Q: The target is a bacterial ribonuclease P protein component, with this sequence: MAALQEQALSGGGPRGTNRLPRAFRLRRQRLIRPLFDRSRTDVGTIAKGCVRLLYRIVPRCEVGVNVPVQVGFSAGRQARRAVVRNRIRRLLRETYRLHQHPLVALFRNRSDTLTLMILYRADPAAARECIRRDLPRALQRLTEQLKNTLLEG

The starting design is a 92-residue minibinder: GIKPYLLMVQRGKHLVKIVAGRFKLRPNPRKAKDDDELFELFNKVAREIKKVMKELMKKLKEGMSEEEFYKELKKRITKIAEKYGFDVEVLQ

Here is the predicted structure of the unmutated complex.
Amino acid sequence: MAALQEQALSGGGPRGTNRLPRAFRLRRQRLIRPLFDRSRTDVGTIAKGCVRLLYRIVPRCEVGVNVPVQVGFSAGRQARRAVVRNRIRRLLRETYRLHQHPLVALFRNRSDTLTLMILYRADPAAARECIRRDLPRALQRLTEQLKNTLLEG
Amino acid sequence: GIKPYLLMVQRGKHLVKIVAGRFKLRPNPRKAKDDDELFELFNKVAREIKKVMKELMKKLKEGMSEEEFYKELKKRITKIAEKYGFDVEVLQ
Repeated sequence: MAALQEQALSGGGPRGTNRLPRAFRLRRQRLIRPLFDRSRTDVGTIAKGCVRLLYRIVPRCEVGVNVPVQVGFSAGRQARRAVVRNRIRRLLRETYRLHQHPLVALFRNRSDTLTLMILYRADPAAARECIRRDLPRALQRLTEQLKNTLLEG
Repeated sequence: GIKPYLLMVQRGKHLVKIVAGRFKLRPNPRKAKDDDELFELFNKVAREIKKVMKELMKKLKEGMSEEEFYKELKKRITKIAEKYGFDVEVLQ
């Protein structure tokens, strides 16, 4: 029943409830690269509007940290300038941070981690509006899909 | 071992496959109208497969062999796949 207590799964306290600590960030190439491998059978995809999610469920021992979710952000291929790409990644990260909680709760008391890559796939000029509209709905869809597909274990 | 979950794989407005453990469900040649259609189709299939997986996992704990588990799972997944217009293949 420890799952009903907001344990330090995120490493954050009350003020850090919407935080995205470093341990929750998907940074290791050996965890990122599989998400983009089209030949794999353990990578899921879901899309909503301007946003695409790539995800894979990985044993926590293979992740190397005890966290429910690790998330990465991609600006996509349309933005060519580093400043624009960084702004898009920041928009994705800020929006995810505010909407992460139902997804994190699904994995809080499991032995695996959701590894997740969030991609922006539209006109860079529209990023602010599109991300704010579409990413929360994409995360809601991913959460619903996972509720329908996860088994205990 | 036994893989307990399902995944949807989509590219654009195309549903490419649904993976259910060691079984791949590939839609017969068709294209979803939009992301909402893909999402709803996947959820319908996933709910049915999850129910079957839960029933068979319970039987496995009660003494069903792994061989009989996969035989019955294939039978049940094939029926679901036919209902929704998918072909089924076994992953290596």

Where do they meet?

A: The binder's first strand pairs with the target's strand at Thr45, and its first helix lies against the target's helix around Arg141 to Thr149. The structures and binding effects described here are computed, not measured.

Q: As a first step, do L6Y, A46K and R47F improve recognition of the target?

A: No, predicted recognition worsens sharply. Binder loop residue Leu6 and helix residues Ala46 and Arg47 lie against target Asn148 or Thr149. The variant has no reliable placement; crowding is plausible, but no single mutation can be blamed.

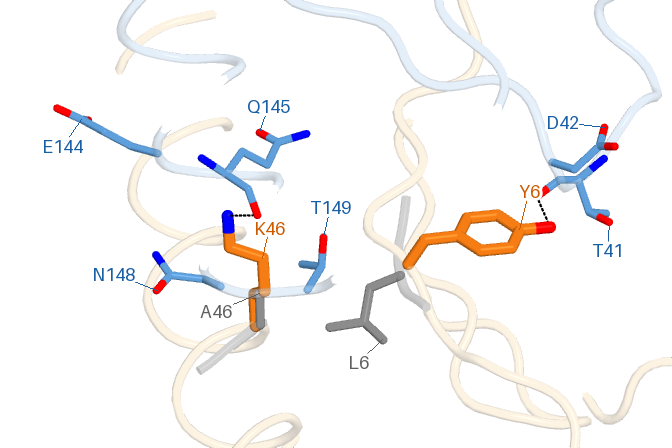
L6Y and A46K near target Asn148 and Thr149, with old side chains gray, new ones orange and target residues blue. The close-ups each come from a single predicted structure, whose polar contacts are dashed; the discussion ignores those that don't recur across predictions.

Q: Would you expect F39L to help the binder engage?

A: No, it should hinder engagement. The binder helix's Phe39 rests on target Arg141 and Glu144, whereas leucine makes no lasting contact, probably lacking the ring's reach and flat surface.

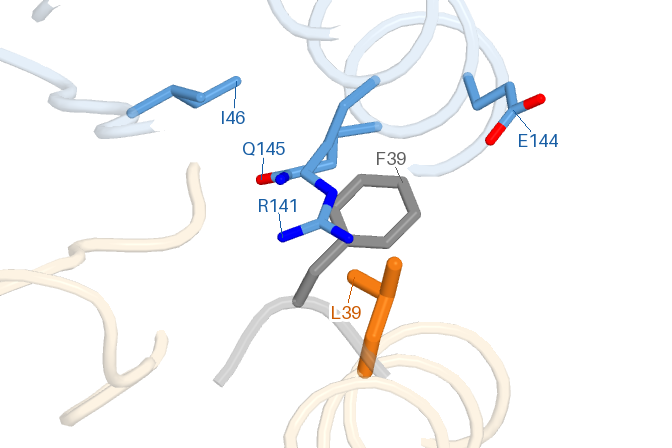
F39L with target Ile46, Arg141, Glu144 and Gln145.

Q: What does R26Q do to affinity?

A: It raises predicted affinity, and this becomes the working design. Neither side chain, on the binder's third strand, holds onto the target. Binder Asp35 gains a salt bridge to target Arg141 while other contacts come and go, so the benefit seems indirect.

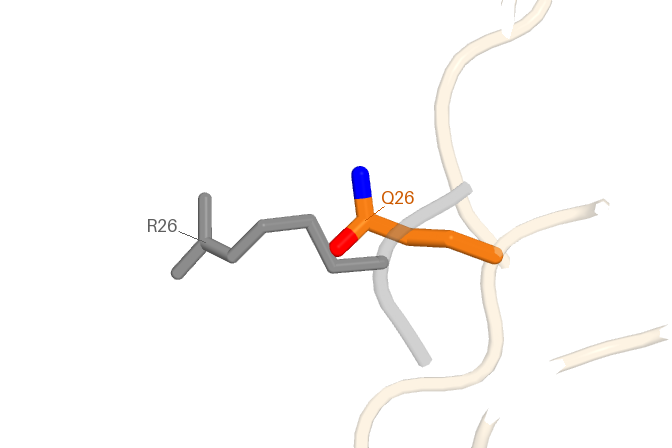
R26Q, with no target residue close enough to draw.

Q: Does R11K improve recognition?

A: No, predicted recognition worsens. The binder's first-strand Arg11 packs against target Arg38 despite their like charges. Lysine keeps the charge but loses the packing, perhaps because it lacks arginine's flat guanidinium group.

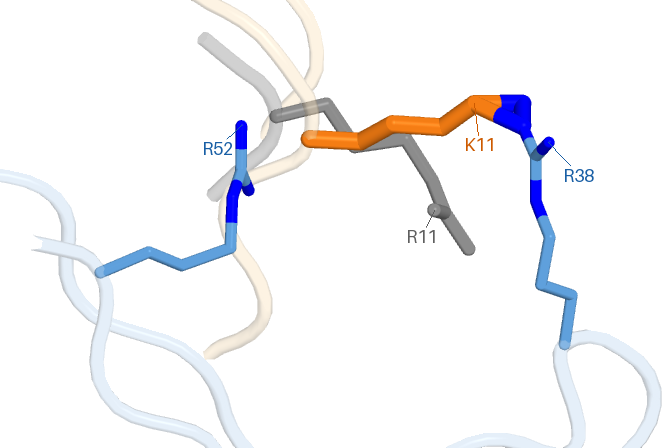
R11K with target Arg38 and Arg52.

Q: Would you expect R47T to help?

A: No, it should weaken engagement. Binder Arg47 leans on target Asn148, and threonine, apparently too short, loses that contact.

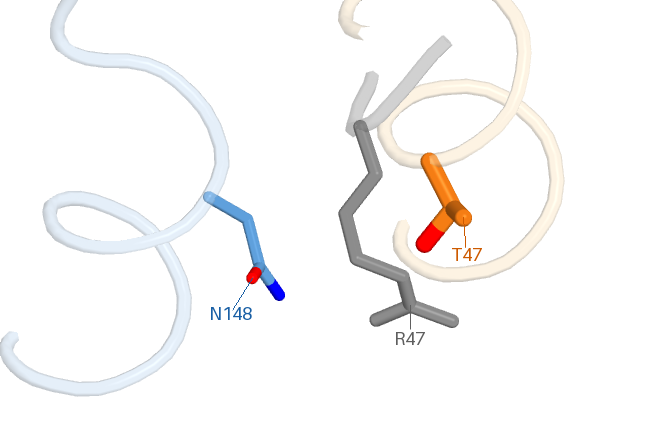
R47T with target Asn148.

Q: What do G1Q, F42I and V45I do to affinity?

A: Together they lower predicted affinity. At the binder's terminus and in its helix, none of the original residues has a persistent target contact in the working design. Afterward, Ile42 only grazes target Gln145, and binder Phe39 loses its contact there. The individual effects cannot be separated.

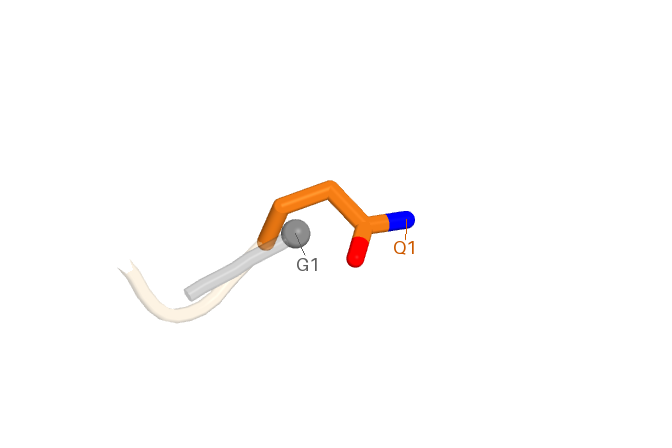
G1Q, with the old binder overlaid on the new pose and no target residue close enough to draw.

Q: Does K61Y improve recognition?

A: No, predicted recognition is essentially unaffected, so the working design keeps lysine. Neither side chain at this binder helix position stays in touch with the target.

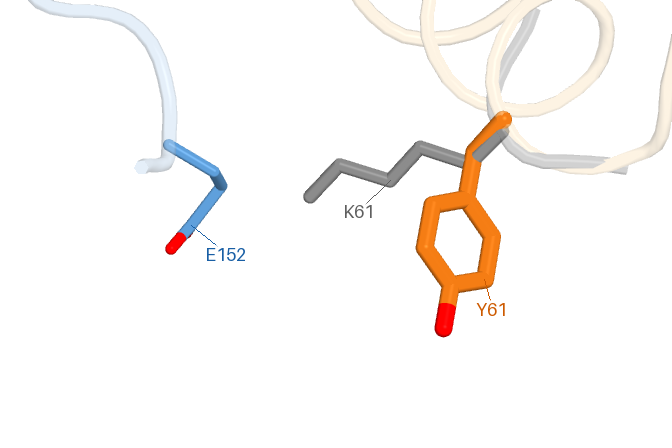
K61Y with target Glu152.

Q: Would you expect D36E to help?

A: No, modelled engagement seems unaffected, and aspartate stays. Either acid on the binder's helix forms salt bridges with target Lys48 and Arg141, suggesting that charge matters more than length.

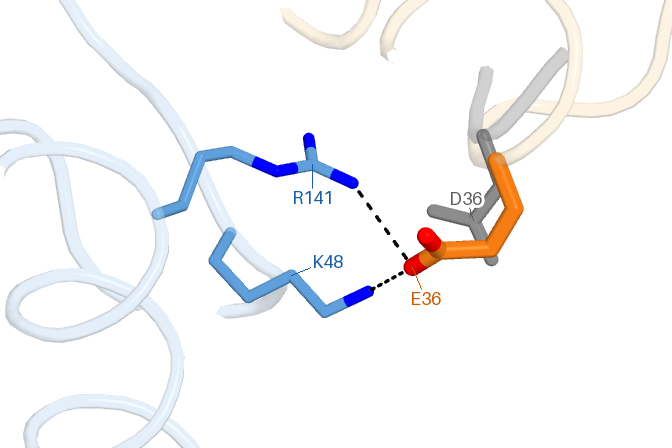
D36E with target Lys48 and Arg141.

Q: What does K50P do to affinity?

A: Predicted affinity falls steeply. Binder Lys50 hydrogen-bonds to the backbone of target Lys147 and Leu150 and packs against Asn148 and Thr149. With proline, no dependable pose emerges. It cannot donate those bonds and probably disrupts the binder's helix too.

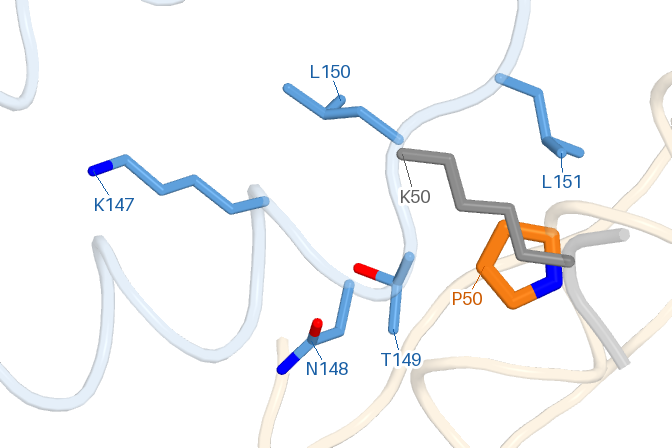
K50P overlaid on the earlier pose, with target Lys147 through Leu151.

Q: Does Q10D improve recognition?

A: No, predicted recognition holds about level, and glutamine stays. Binder Gln10 bonds through its backbone to target Thr45. Aspartate keeps that link and adds a backbone-to-backbone bond, without a clear benefit.

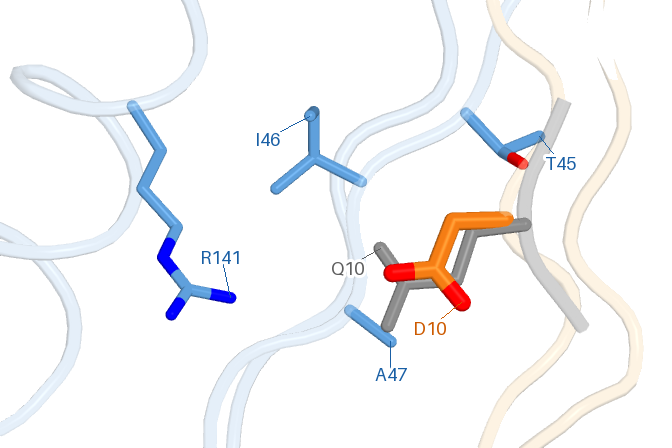
Q10D with target Thr45, Ile46, Ala47 and Arg141.

Q: Would you expect R47L to help?

A: No, it should hinder engagement, although leucine, like binder Arg47, packs against target Asn148. Since threonine also falls short, arginine's length or polar tip may matter beyond simple contact.

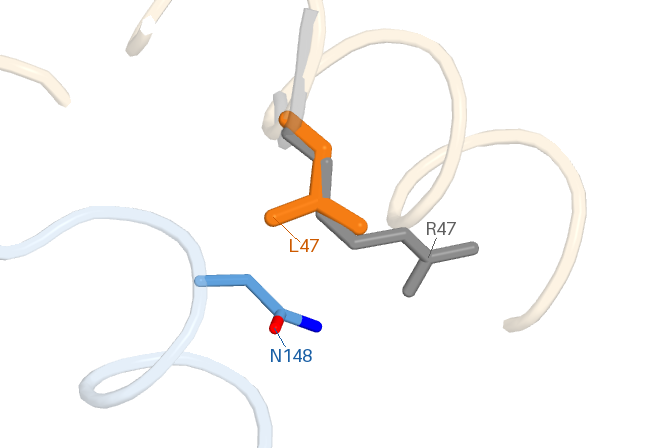
R47L with target Asn148.

Q: What do R11K, R22G and V52A do to affinity?

A: They lower predicted affinity greatly. Binder Lys11 preserves the packing on target Arg38 this time, while loop position 22 and helix position 52 have no lasting target contact before or after. Binder Asp35 loses its salt bridge to target Arg141, but the contacts hardly explain so large a drop.

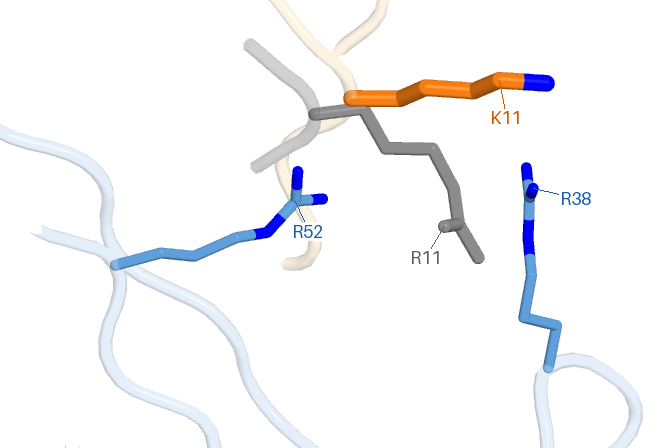
R11K with target Arg38 and Arg52.

Q: Do R11H, F39L and A46T improve recognition?

A: No, predicted recognition is far worse, with no trustworthy pose. The binder's Arg11 meets target Arg38, its Phe39 meets Arg141, Glu144 and Gln145, and its Ala46 brushes Asn148 and Thr149. F39L is unfavorable alone, so it may contribute.

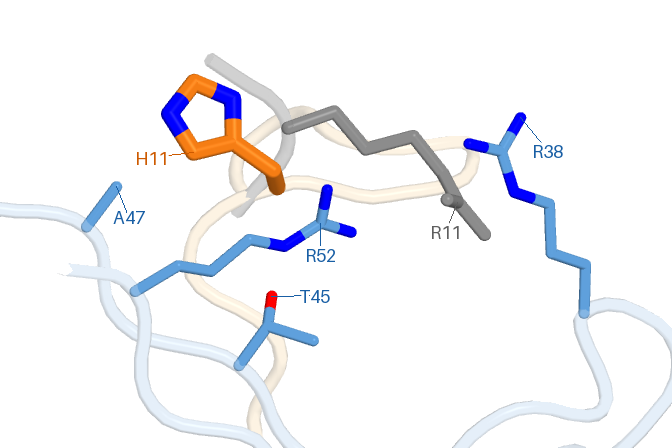
R11H overlaid on the earlier pose, with target Arg38, Thr45, Ala47 and Arg52.

Q: Would you expect Q10M to help?

A: No, it should impair engagement. Methionine retains binder Gln10's backbone bond to target Thr45 and adds packing against Ile46 and Ala47, so these contacts don't explain the loss. Aspartate's tolerance suggests a preference for polarity here.

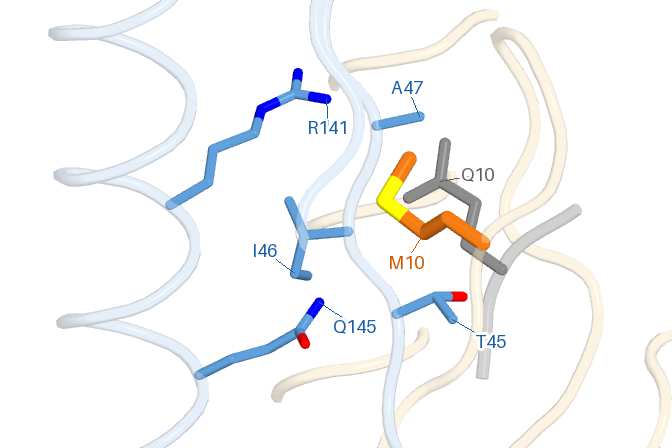
Q10M with target Thr45, Ile46 and Ala47.

Q: What do R22G, P27L and V90P do to affinity?

A: They raise predicted affinity greatly, giving a new working design. These binder positions, in a loop and the third and fourth strands, make no sustained target contact before or after, but the pose shifts. Binder Val9 now packs against target Val43 and Gly44, and binder Gln10 hydrogen-bonds to target Gln145. Binder Arg11 leaves target Arg52 and bonds to the backbone of Val43. Altered backbone flexibility may reseat the binder, though no single mutation can take the credit.

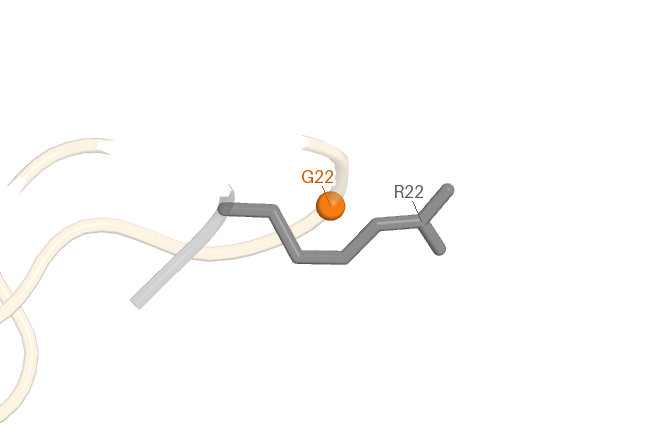
R22G, with the old binder overlaid on the new pose and no target residue close enough to draw.

Q: Do R11K, V45I and V52A improve recognition?

A: No, predicted recognition worsens sharply. Lysine loses binder Arg11's hydrogen bond and packing with target Val43, and binder Lys17 loses its bonds to the backbone of target Arg38 and Arg40. Binder helix positions 45 and 52 still make no regular target contact, but could affect the fold.

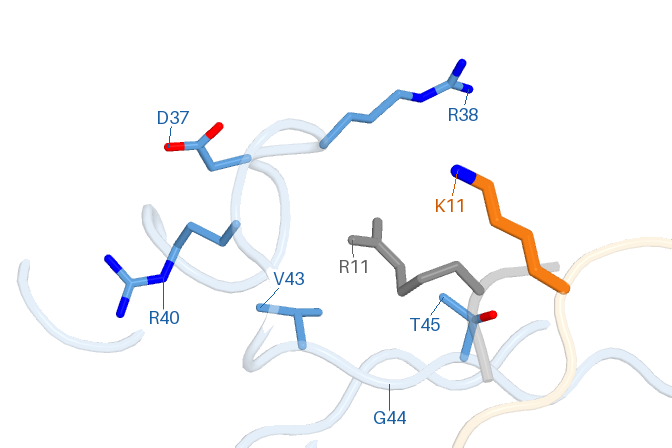
R11K with target Arg38, Arg40, Val43 and Thr45.

Q: Which design is best overall?

A: The one carrying R22G, R26Q, P27L and V90P, predicted to bind far better than the start: GIKPYLLMVQRGKHLVKIVAGGFKLQLNPRKAKDDDELFELFNKVAREIKKVMKELMKKLKEGMSEEEFYKELKKRITKIAEKYGFDVEPLQ

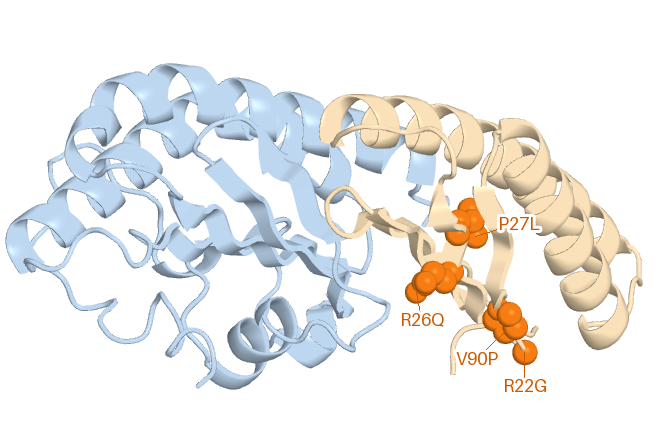
The final complex, with the target pale blue, the binder pale orange and side chains that differ from the start as orange spheres.

Q: What does this target want from a binder?

A: The predictions favor a strand and a helix acting together. On the binder's strand, Val9 packs against target Val43 and Gly44, a polar residue at 10 pairs with target Thr45, and Arg11 bonds to target Val43.

On the binder's helix, they favor an acid at 36 for target Arg141, aromatic Phe39 against target Ile46, Arg141, Glu144 and Gln145, long, polar Arg47 beside target Asn148, and Lys50 bonding to the backbone at the end of the target's helix.

They disfavor lysine at binder position 11, methionine at 10, leucine at 39, threonine or leucine at 47, and proline at 50. The predicted gains come from mutations outside the direct contacts, so preserve these anchors and explore the scaffold that positions them.